# Mutations in a nanobody directed at a CbrC family protein

The target was a CbrC family protein from Bacillota, possibly a single domain of it.

Target sequence: MKLPKFKYHPNVYDKEKVLDAVQFDNNVCQCCGNKTDVYVSTMYCSEEVDCICMECVANGKAAEKYDGEFIQYAEEISDEEKRTELFRRTPGYCSWQGEYWLACCDDYCE

Starting nanobody, numbered sequentially rather than by an antibody scheme: QVQLQESGGGLVQAGGSLRLSCAASGNPYYFYSMGWYRQAPGKEREFVAAILGSGRTLYADSVKGRFTISRDNAKNTVYLQMNSLKPEDTAVYYCASGPRRYWGQGTQVTVSS

Predicted starting complex, target first:
């Protein structure tokens, strides 16, 4: 199965460039029930979340199901669609140390 | 290192109000997504309210309309305003970081009938 790409986290699967963002292990996605070997283990929501497959992050189903977010902080921009893409459809970090999304020209940058 | 300290608990009559505070120290980015939880004797810890990184707020159904969570980023402090308190709200209240990795020590809230 091909892994989705993320506009605001393009290197998320690169273990050398990005630490503690996704887990590379076999598990079952809490959102869709499918088996996965790559997932996020952290979500900011009212429920305990241990495994969300990358497709459920990308398509927004996990954020909708758990009424939550994957990103702790980003600079303010006026474009709500970009803001929703970042907070609700982009994988964050498991440890969330140093997580910080800068904005420029009403868009996010690394 | 992240440290969380709750305050503002106490004894209050039913129908009364309390304001809990959770002061945080350490990396300020840990404090944009914060939550409140509570645990009554003999019960499991339950979710009460959260304020997420985007500023969205979430509430348990049992407290909606009575409790309000807010954040003061300049003070690294999160508040829980509790109004119209009921005896069922009696519990130890804990604040936690967004992923529930860091927890405070808890503050007792007791609502007498």
């Amino acid at each position: 199965m091909k892994l989705p790409k993320f506009k605001y986290h393009p290197n998320v699967y690169d273990k050398e460039k990005v630490l503690d963002a996704v887990q590379f292990d076999n598990n079952v996605c809490q959102c869709c029930g499918n088996k996965t070997d790559v997932y996020v283990s952290t979500m900011y929501c009212s429920e305990e979340v241990d495994c969300i497959c990358m497709e459920c992050v990308a398509n927004g189903k996990a954020a909708e199901k758990y009424d939550g977010e994957f990103i702790q902080y980003a600079e303010e921009i006026s474009d709500e669609e970009k803001r929703t893409e970042l907070f609700r459809r982009t994988p964050g970090y498991c440890s969330w140390q140093g997580e910080y999304w800068l904005a420029c020209c009403d868009d996010y940058c690394e | 290192q992240v440290q969380l300290q709750e305050s503002g608990g106490g004894l209050v009559q039913a129908g009364g109000s309390l304001r809990l505070s959770c002061a945080a120290s350490g990396n300020p980015y840990y404090f944009y997504s914060m939550g409140w939880y509570r645990q009554a004797p003999g019960k499991e810890r339950e979710f009460v309210a959260a304020i997420l990184g985007s500023g969205r707020t979430l509430y348990a159904d049992s407290v909606k309309g009575r409790f309000t969570i807010s954040r003061d980023n300049a003070k690294n402090t999160v508040y829980l305003q509790m109004n119209s308190l009921k005896p069922e709200d009696t519990a130890v209240y804990y604040c936690a970081s967004g992923p529930r990795r860091y927890w405070g020590q808890g503050t007792q809230v007791t609502v007498s009938s």

All structures and binding outcomes described here were predicted by computation, and none was measured in an assay.

1. The mutant carrying Tyr32His and Ser33Ala, both in CDR1, was evaluated for binding, and the prediction was favorable relative to the starting design. His32 kept the tyrosine's contact with target Tyr73 but not with Gln72, while Ala33 lay against target Tyr44 as the serine had. Binder Tyr30 gained a backbone hydrogen bond to target Gln72. Smaller side chains may have let the loop settle closer, although neither mutation was tested alone. Both were carried forward.

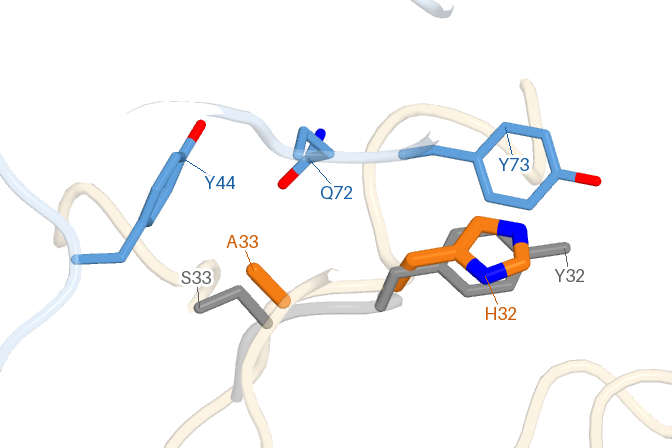
Tyr32His and Ser33Ala beside target Tyr44, Gln72 and Tyr73, with old side chains in gray, new ones in orange and target residues in blue. Here and below, any dashes link polar atoms that lie close in one sampled model; a bond that most other predictions lack is treated as absent in the text.

2. For the His32Tyr and Leu52Met mutant, predicted affinity fell relative to the best design so far. The restored Tyr32 still met target Tyr73. In CDR2, Met52 kept the leucine's contact with target Glu69 but exchanged Tyr44 for Gly68. Binder Arg56 gained a salt bridge to target Glu69, while Gly53 lost its backbone hydrogen bond to that residue. The flexible methionine may have unsettled CDR2, but the reversal at position 32 could also have been responsible.

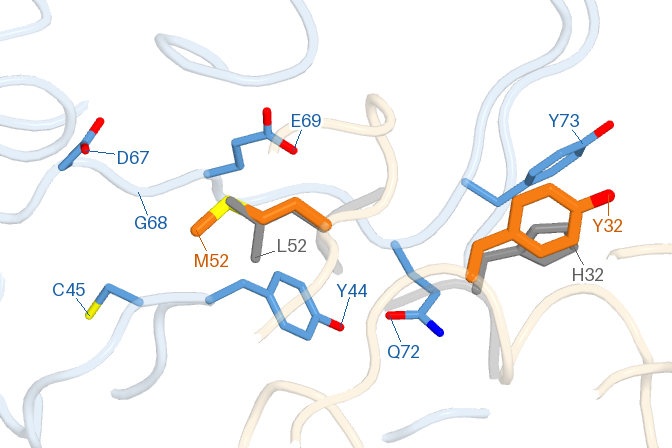
Leu52Met and His32Tyr near target Tyr44, Gly68, Glu69 and Tyr73.

3. The mutant with Leu52Val and Leu58Phe was predicted to be a far weaker binder than the best design so far, and no reliable complex emerged. These CDR2 leucines had rested on the target, Leu52 on Tyr44 and Glu69, and Leu58 on Cys45. Shortening one and enlarging the other plausibly spoiled a close fit.

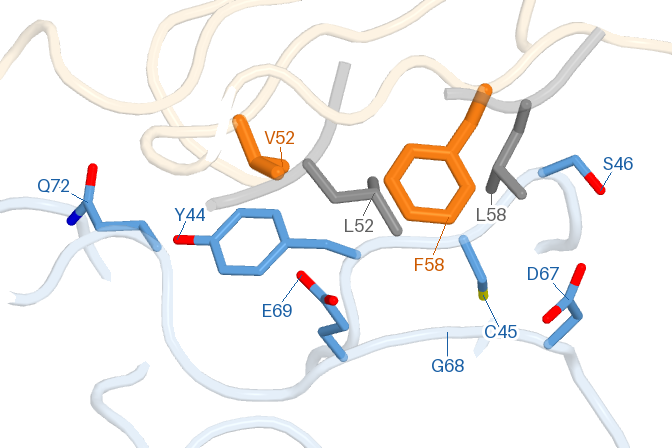
Leu58Phe and Leu52Val near target Tyr44, Cys45 and Glu69.

4. The binder was altered in CDR1 by Tyr29Lys, Tyr30Thr and His32Ser, and its modeled grip on the target loosened. Both tyrosines had made backbone hydrogen bonds to target Gln72, and both bonds disappeared. Lys29 still touched target Tyr100, and Ser32 still touched Tyr73. Thr30 kept target Trp96 and Gln97 but lost its packing and hydrogen bond with Gly98. In CDR3, Arg100 also lost a hydrogen bond to the backbone of target Cys45. Removing three rings at once probably left CDR1 less well seated.

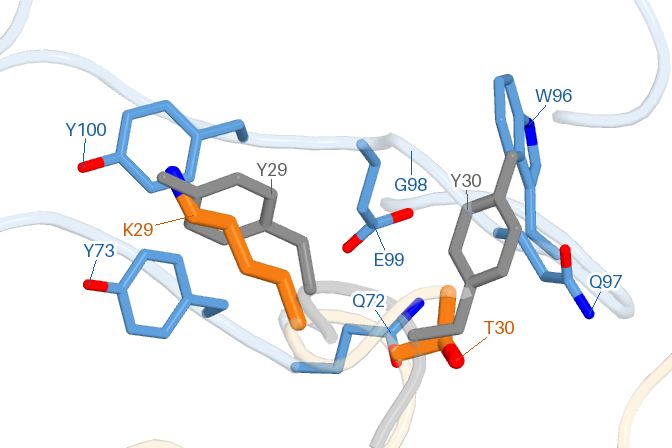
Tyr30Thr and Tyr29Lys near target Gln72, Trp96, Gln97, Gly98 and Tyr100.

5. With Gly53Asp, Leu58Met and Tyr102Ser, the predicted interaction was severely undermined, and the binder could not be placed with confidence. The backbone of Gly53 had been hydrogen-bonded to target Glu69, so an aspartate there would likely have added both bulk and charge repulsion. Leu58 had contacted target Cys45, and Tyr102 in CDR3 had contacted target Trp96, so those changes could also have contributed.

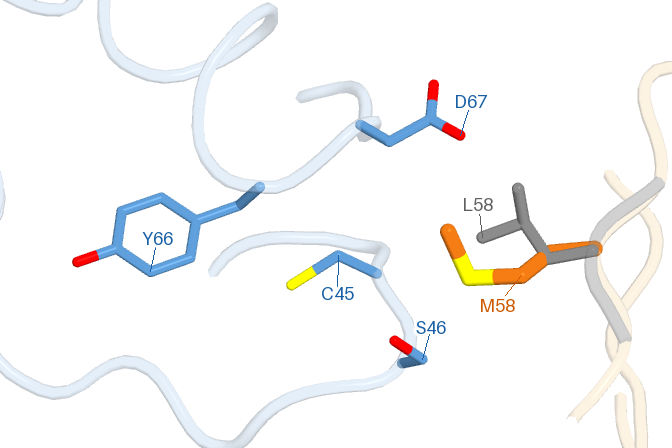
Leu58Met, laid onto the earlier design's pose, near target Cys45, Ser46 and Asp67.

6. The modeled complex suggested that Tyr29Thr, His32Arg and Gly98Leu tightened binding compared with the best design so far. Whereas His32 had met only target Tyr73, Arg32 lay along both Gln72 and Tyr73 and formed a backbone hydrogen bond to Gln72. Arginine's long side chain and flat charged tip are well suited to such an amide and aromatic surface. Thr29 gave up the tyrosine's contacts with target Gln72 and Tyr100. In CDR3, Leu98 grazed target Tyr44, Cys45 and Trp96, where glycine had grazed only Tyr44. Binder Phe31 and Leu58 gained contacts with target Trp96 and Asp67, respectively, while Arg100 lost its hydrogen bonds to the target backbone at Cys45 and Glu47. All three mutations were retained, their separate contributions unresolved.

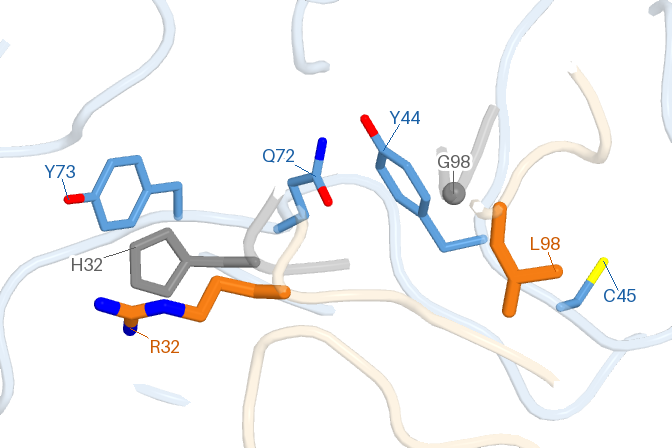
His32Arg and Gly98Leu near target Tyr44, Cys45, Gln72 and Tyr73.

7. Phe31Arg, Arg32Ile and Arg100Pro were assessed together, and the predicted effect was about neutral. Position 31 exchanged target Trp96 for contact with Tyr73 and a salt bridge to Glu76, while Ile32 kept only a faint contact with Gln72. Pro100 lay against target Ser46 and Glu47, and the salt bridge to Glu48 passed from binder Arg100 to Arg101. Gains and losses appeared to cancel, and the mutations were not kept.

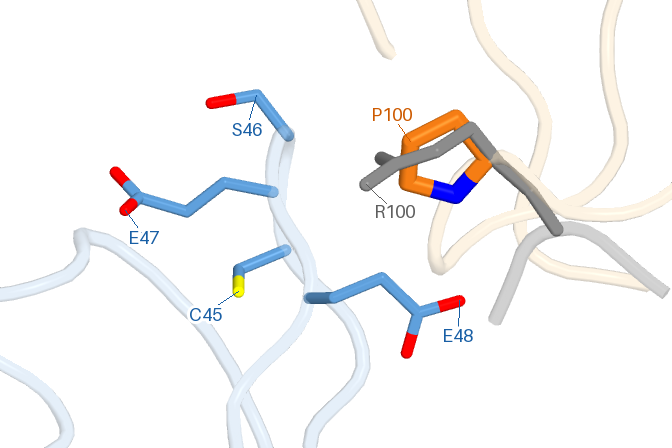
Arg100Pro beside target Cys45, Ser46, Glu47 and Glu48.

8. For the Arg56Asp and Arg101Ile mutant, computed affinity dropped below that of the best design so far. Arg56 in CDR2 had formed a salt bridge with target Asp67, despite lying near the positive Arg88. Asp56 lost that bridge and brought a negative charge close to target Glu69. Ile101 lost the arginine's contact with target Trp96, from which binder Phe31 also withdrew. Repulsion from the acidic patch was a likely contributor.

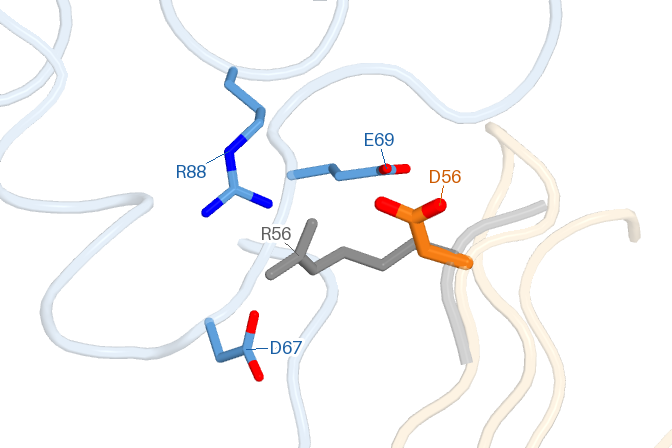
Arg56Asp near target Asp67, Glu69 and Arg88.

9. The Thr29Tyr and Leu98Glu mutant was predicted to bind much more weakly than the best design so far, with no dependable binding arrangement. Thr29 had made no stable contact, and tyrosine had been accommodated there earlier. Suspicion therefore fell on Glu98, which would have placed a charge where leucine had brushed the largely nonpolar side chains of target Tyr44, Cys45 and Trp96.

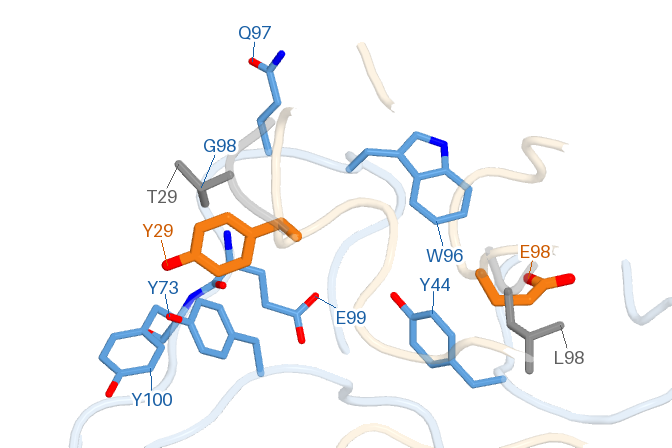
Thr29Tyr and Leu98Glu, laid onto the earlier design's pose, near target Tyr44, Tyr73, Trp96 and Tyr100.

10. The binder was altered in CDR3 by Arg101Ser and Tyr102Leu, and its predicted hold on the target stayed about as it was. Both original residues had lain against target Trp96, and neither replacement made a lasting contact. Those two contacts therefore seemed dispensable in this setting. The mutant was not adopted.

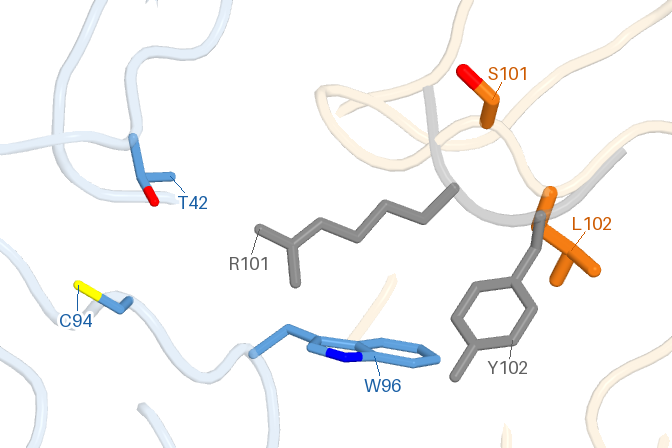
Arg101Ser and Tyr102Leu near target Thr42, Cys94 and Trp96.

11. Owing to Tyr30Arg, Ala33Val and Ser54Asn, the computed interaction was greatly weakened, leaving no credible model of the complex. Tyr30 had touched target Tyr73, and Ala33 had sat against Tyr44 with a backbone hydrogen bond to Gln72. In CDR2, Ser54 had bonded to target Glu69 and Arg83 through its backbone, added a side-chain bond to Glu69 and rested on Phe87. Larger residues may have crowded either of the snug sites at 33 and 54.

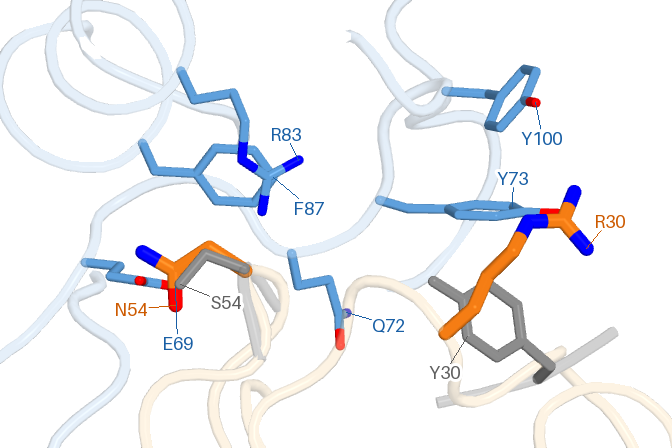
Ser54Asn and Tyr30Arg, laid onto the earlier design's pose, near target Glu69, Tyr73, Arg83 and Phe87.

12. Modeling suggested that Pro99Gly, Arg101Phe and Tyr102Leu, all in CDR3, strengthened binding over the best design so far. Pro99 had pressed against target Thr42 and Tyr44, whereas Gly99 only skimmed these and Met43. Phe101 lay against target Glu47 and Glu48 instead of Trp96, and Leu102 kept the tyrosine's contact with Trp96. Binder Arg100 moved onto target Trp96, giving up its salt bridge to Glu48, and Leu52 lost contact with target Tyr44. The flexibility of glycine may have allowed the loop to rearrange, though the contacts alone did not clearly explain the gain. All three mutations were carried forward.

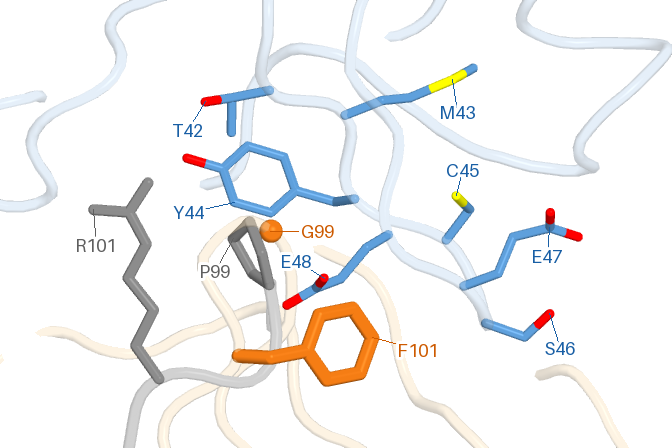
Pro99Gly and Arg101Phe near target Thr42, Met43, Tyr44, Glu47 and Glu48.

13. The combination of Ala33Asp, Gly99Pro and Leu102Tyr was evaluated, and the prediction was strongly unfavorable, with no trustworthy placement of the binder. The last two mutations restored previously tolerated residues, near target Thr42 to Tyr44 and at Trp96, although now alongside Phe101. Asp33 was thus the likelier cause, since it would have forced a carboxylate into the space where alanine had fitted against target Tyr44 and Gln72.

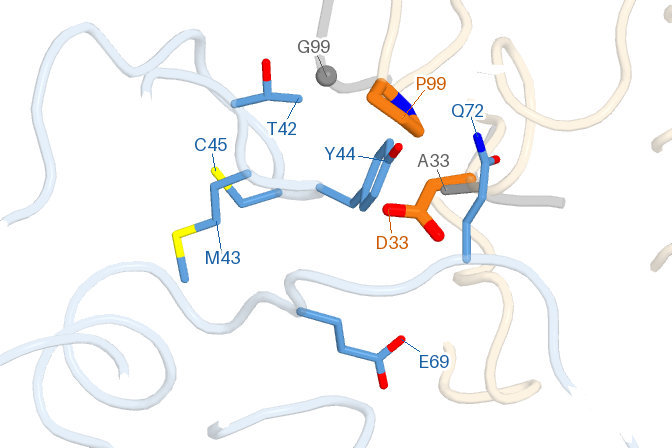
Ala33Asp and Gly99Pro, laid onto the earlier design's pose, near target Thr42, Tyr44, Glu69 and Gln72.

14. For the Phe31Met, Ser54Gly and Arg100Gln mutant, expected affinity declined relative to the best design so far. Gly54 preserved the backbone hydrogen bonds to target Glu69 and Arg83 but lost the serine's side-chain bond to Glu69 and its contact with Phe87. Met31, like the phenylalanine, touched the target only lightly. Gln100 stayed on target Trp96 and added a hydrogen bond to the Cys94 backbone, while binder Leu102 left Trp96. Removal of the serine side chain offered the simplest explanation, though it was not tested alone.

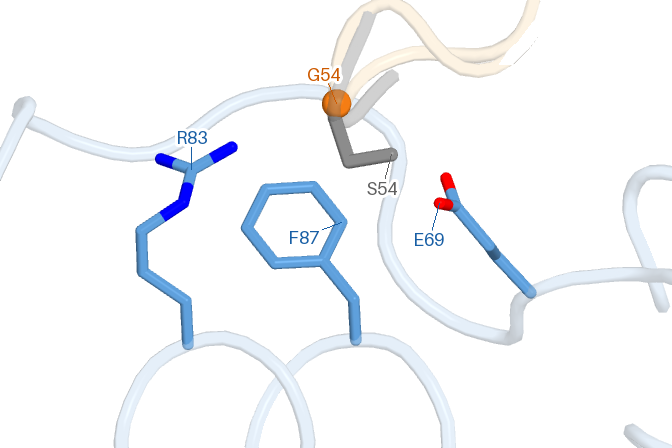
Ser54Gly beside target Glu69, Arg83 and Phe87.

15. The mutant bearing Tyr30Val, Leu52Pro and Leu58Ala was computed to be a far poorer binder than the best design so far, and its position on the target was uncertain. Tyr30 had only brushed target Tyr73, but Leu52 had covered Gly68 and Glu69, and Leu58 had covered Asp67. Proline may have distorted the CDR2 backbone, while alanine would have removed most of the packing surface at 58.

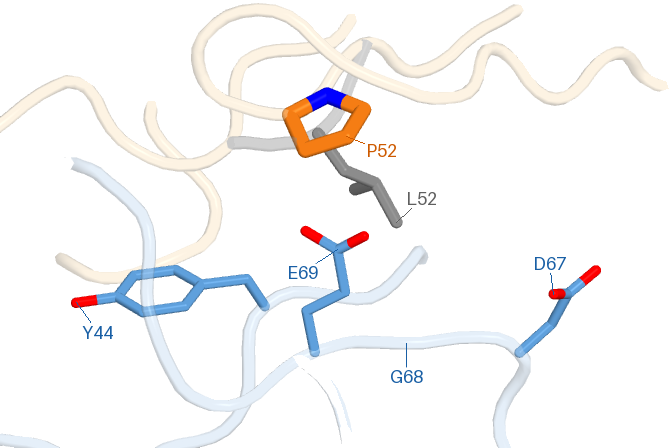
Leu52Pro, laid onto the earlier design's pose, near target Tyr44, Asp67, Gly68 and Glu69.

16. The binder was altered by Arg32Val and Arg100Trp, and its predicted grip slackened. Val32 retained the backbone hydrogen bond to target Gln72 and contact with Tyr73, but lost the arginine's packing on Gln72 and hydrogen bond to Tyr73. Trp100 spread over target Cys94, Ser95 and Trp96, where arginine had met only Trp96, and binder Leu102 lost its hold on that residue. The broader aromatic contact apparently did not make up for these losses.

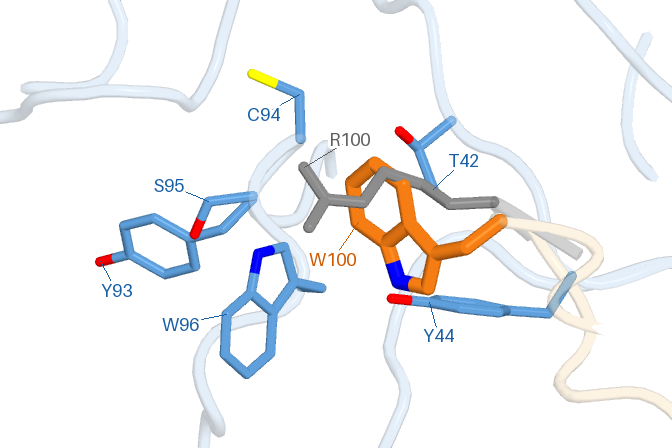
Arg100Trp near target Cys94, Ser95 and Trp96.

17. With Asn27Val, Tyr30Glu and Arg56Ser, the modeled interaction was essentially undisturbed in strength. In CDR1, Val27 lost a faint contact with target Gln97, while Glu30 traded a light touch on Tyr73 for contact with Gly98 and a backbone hydrogen bond to Gln72. Ser56 gave up the salt bridge to target Asp67 but also removed the positive charge near Arg88. Binder Arg100 and Leu102 both left target Trp96. The bridge thus seemed replaceable, at least in this combination, which was not retained.

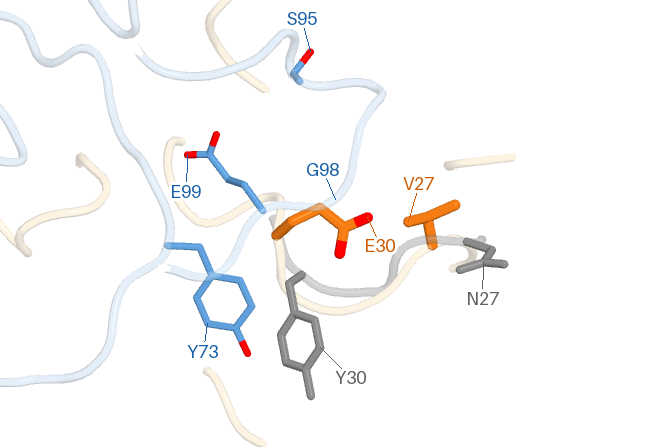
Tyr30Glu and Asn27Val near target Tyr73, Ser95, Gly98 and Glu99.

18. The modeled complex suggested that Asn27Asp, Tyr30Arg and Leu102Met left binding much the same as in the best design so far. The light contact at position 27 shifted from target Gln97 to Gly98. Arg30 left target Tyr73 to lie along Trp96, Gln97 and Gly98, with a hydrogen bond to the Trp96 backbone, while Met102 lost the leucine's contact with Trp96. These changes may have offset one another, and none was kept. The tolerance of Arg30 here pointed toward Val33 or Asn54 as the difficulty in mutant 11.

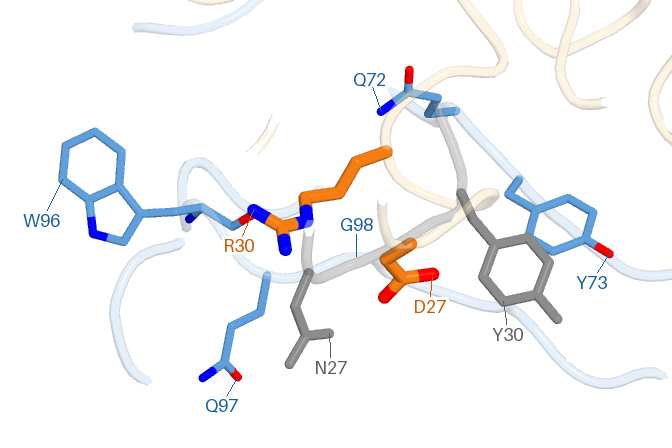
Tyr30Arg and Asn27Asp near target Tyr73, Trp96, Gln97 and Gly98.

19. Ser54Pro, Leu58Phe and Gly99Leu were evaluated jointly, and the predicted effect was highly unfavorable, with no convincing complex. Proline lacks both a hydroxyl and a backbone amide hydrogen, so it would probably have disrupted the bonding of Ser54 to target Glu69. The other mutations added bulk where Leu58 had met target Asp67 and where Gly99 had passed close to Thr42, Met43 and Tyr44. Any of the three could have contributed.

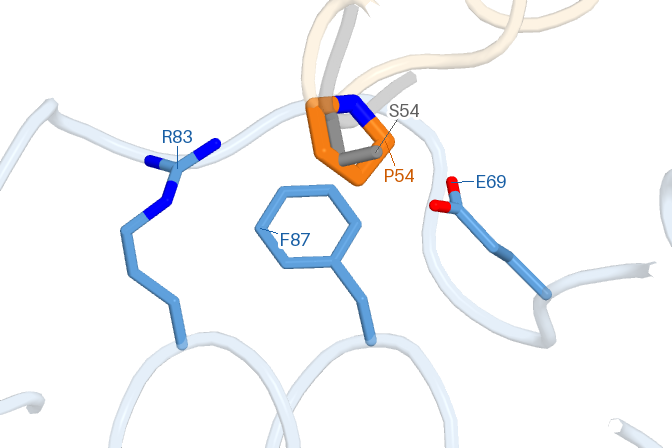
Ser54Pro, laid onto the earlier design's pose, beside target Glu69, Arg83 and Phe87.

The best design overall was mutant 12, which differed from the start by Tyr29Thr, Tyr32Arg, Ser33Ala, Gly98Leu, Pro99Gly, Arg101Phe and Tyr102Leu. It was predicted to bind far better than the starting nanobody, and its interface was modeled with confidence.

Final sequence: QVQLQESGGGLVQAGGSLRLSCAASGNPTYFRAMGWYRQAPGKEREFVAAILGSGRTLYADSVKGRFTISRDNAKNTVYLQMNSLKPEDTAVYYCASLGRFLWGQGTQVTVSS

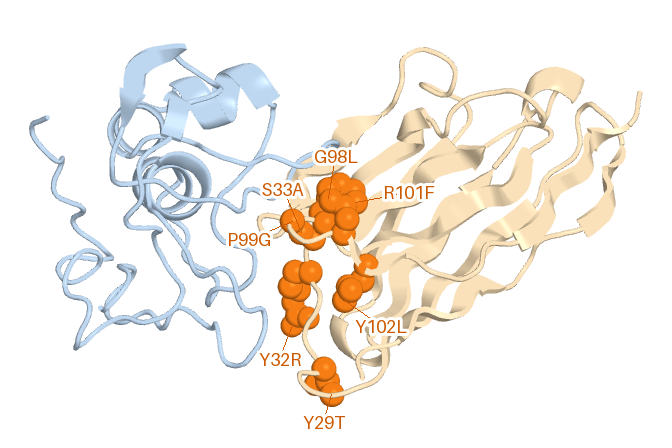
The whole final complex, with the target in pale blue, the binder in pale orange and side chains that differ from the start as orange spheres.

Taken together, the predictions favored a close-fitting CDR2 against the target's loop from Asp67 to Glu69. Binder Gly53 and Ser54 supplied the hydrogen bonds to target Glu69, with Ser54 also reaching Arg83 and Phe87, and leucines at 52 and 58 supplied the packing. Every mutant that changed one of these four residues fared worse, although always with other mutations present. In CDR1, the predictions favored a long, hydrogen-bonding arginine at 32 along target Gln72 and Tyr73, and a small alanine at 33 against Tyr44.

In CDR3, the preferred arrangement placed nonpolar Leu98 on target Tyr44, a flexible glycine at 99, Phe101 against Glu47 and Glu48, and Arg100 and Leu102 on Trp96. From the framework, Val2 also met target Trp96, while Tyr37 and Phe47 met Ser46. Binder positions 27 and 30 appeared permissive, and serine could stand in for Arg56 in one combination. The features to avoid, as inferred from mutants with several changes, were acidic side chains at binder positions 33, 53, 56 and 98, proline at 52 or 54, and added bulk at 33, 54 or 58.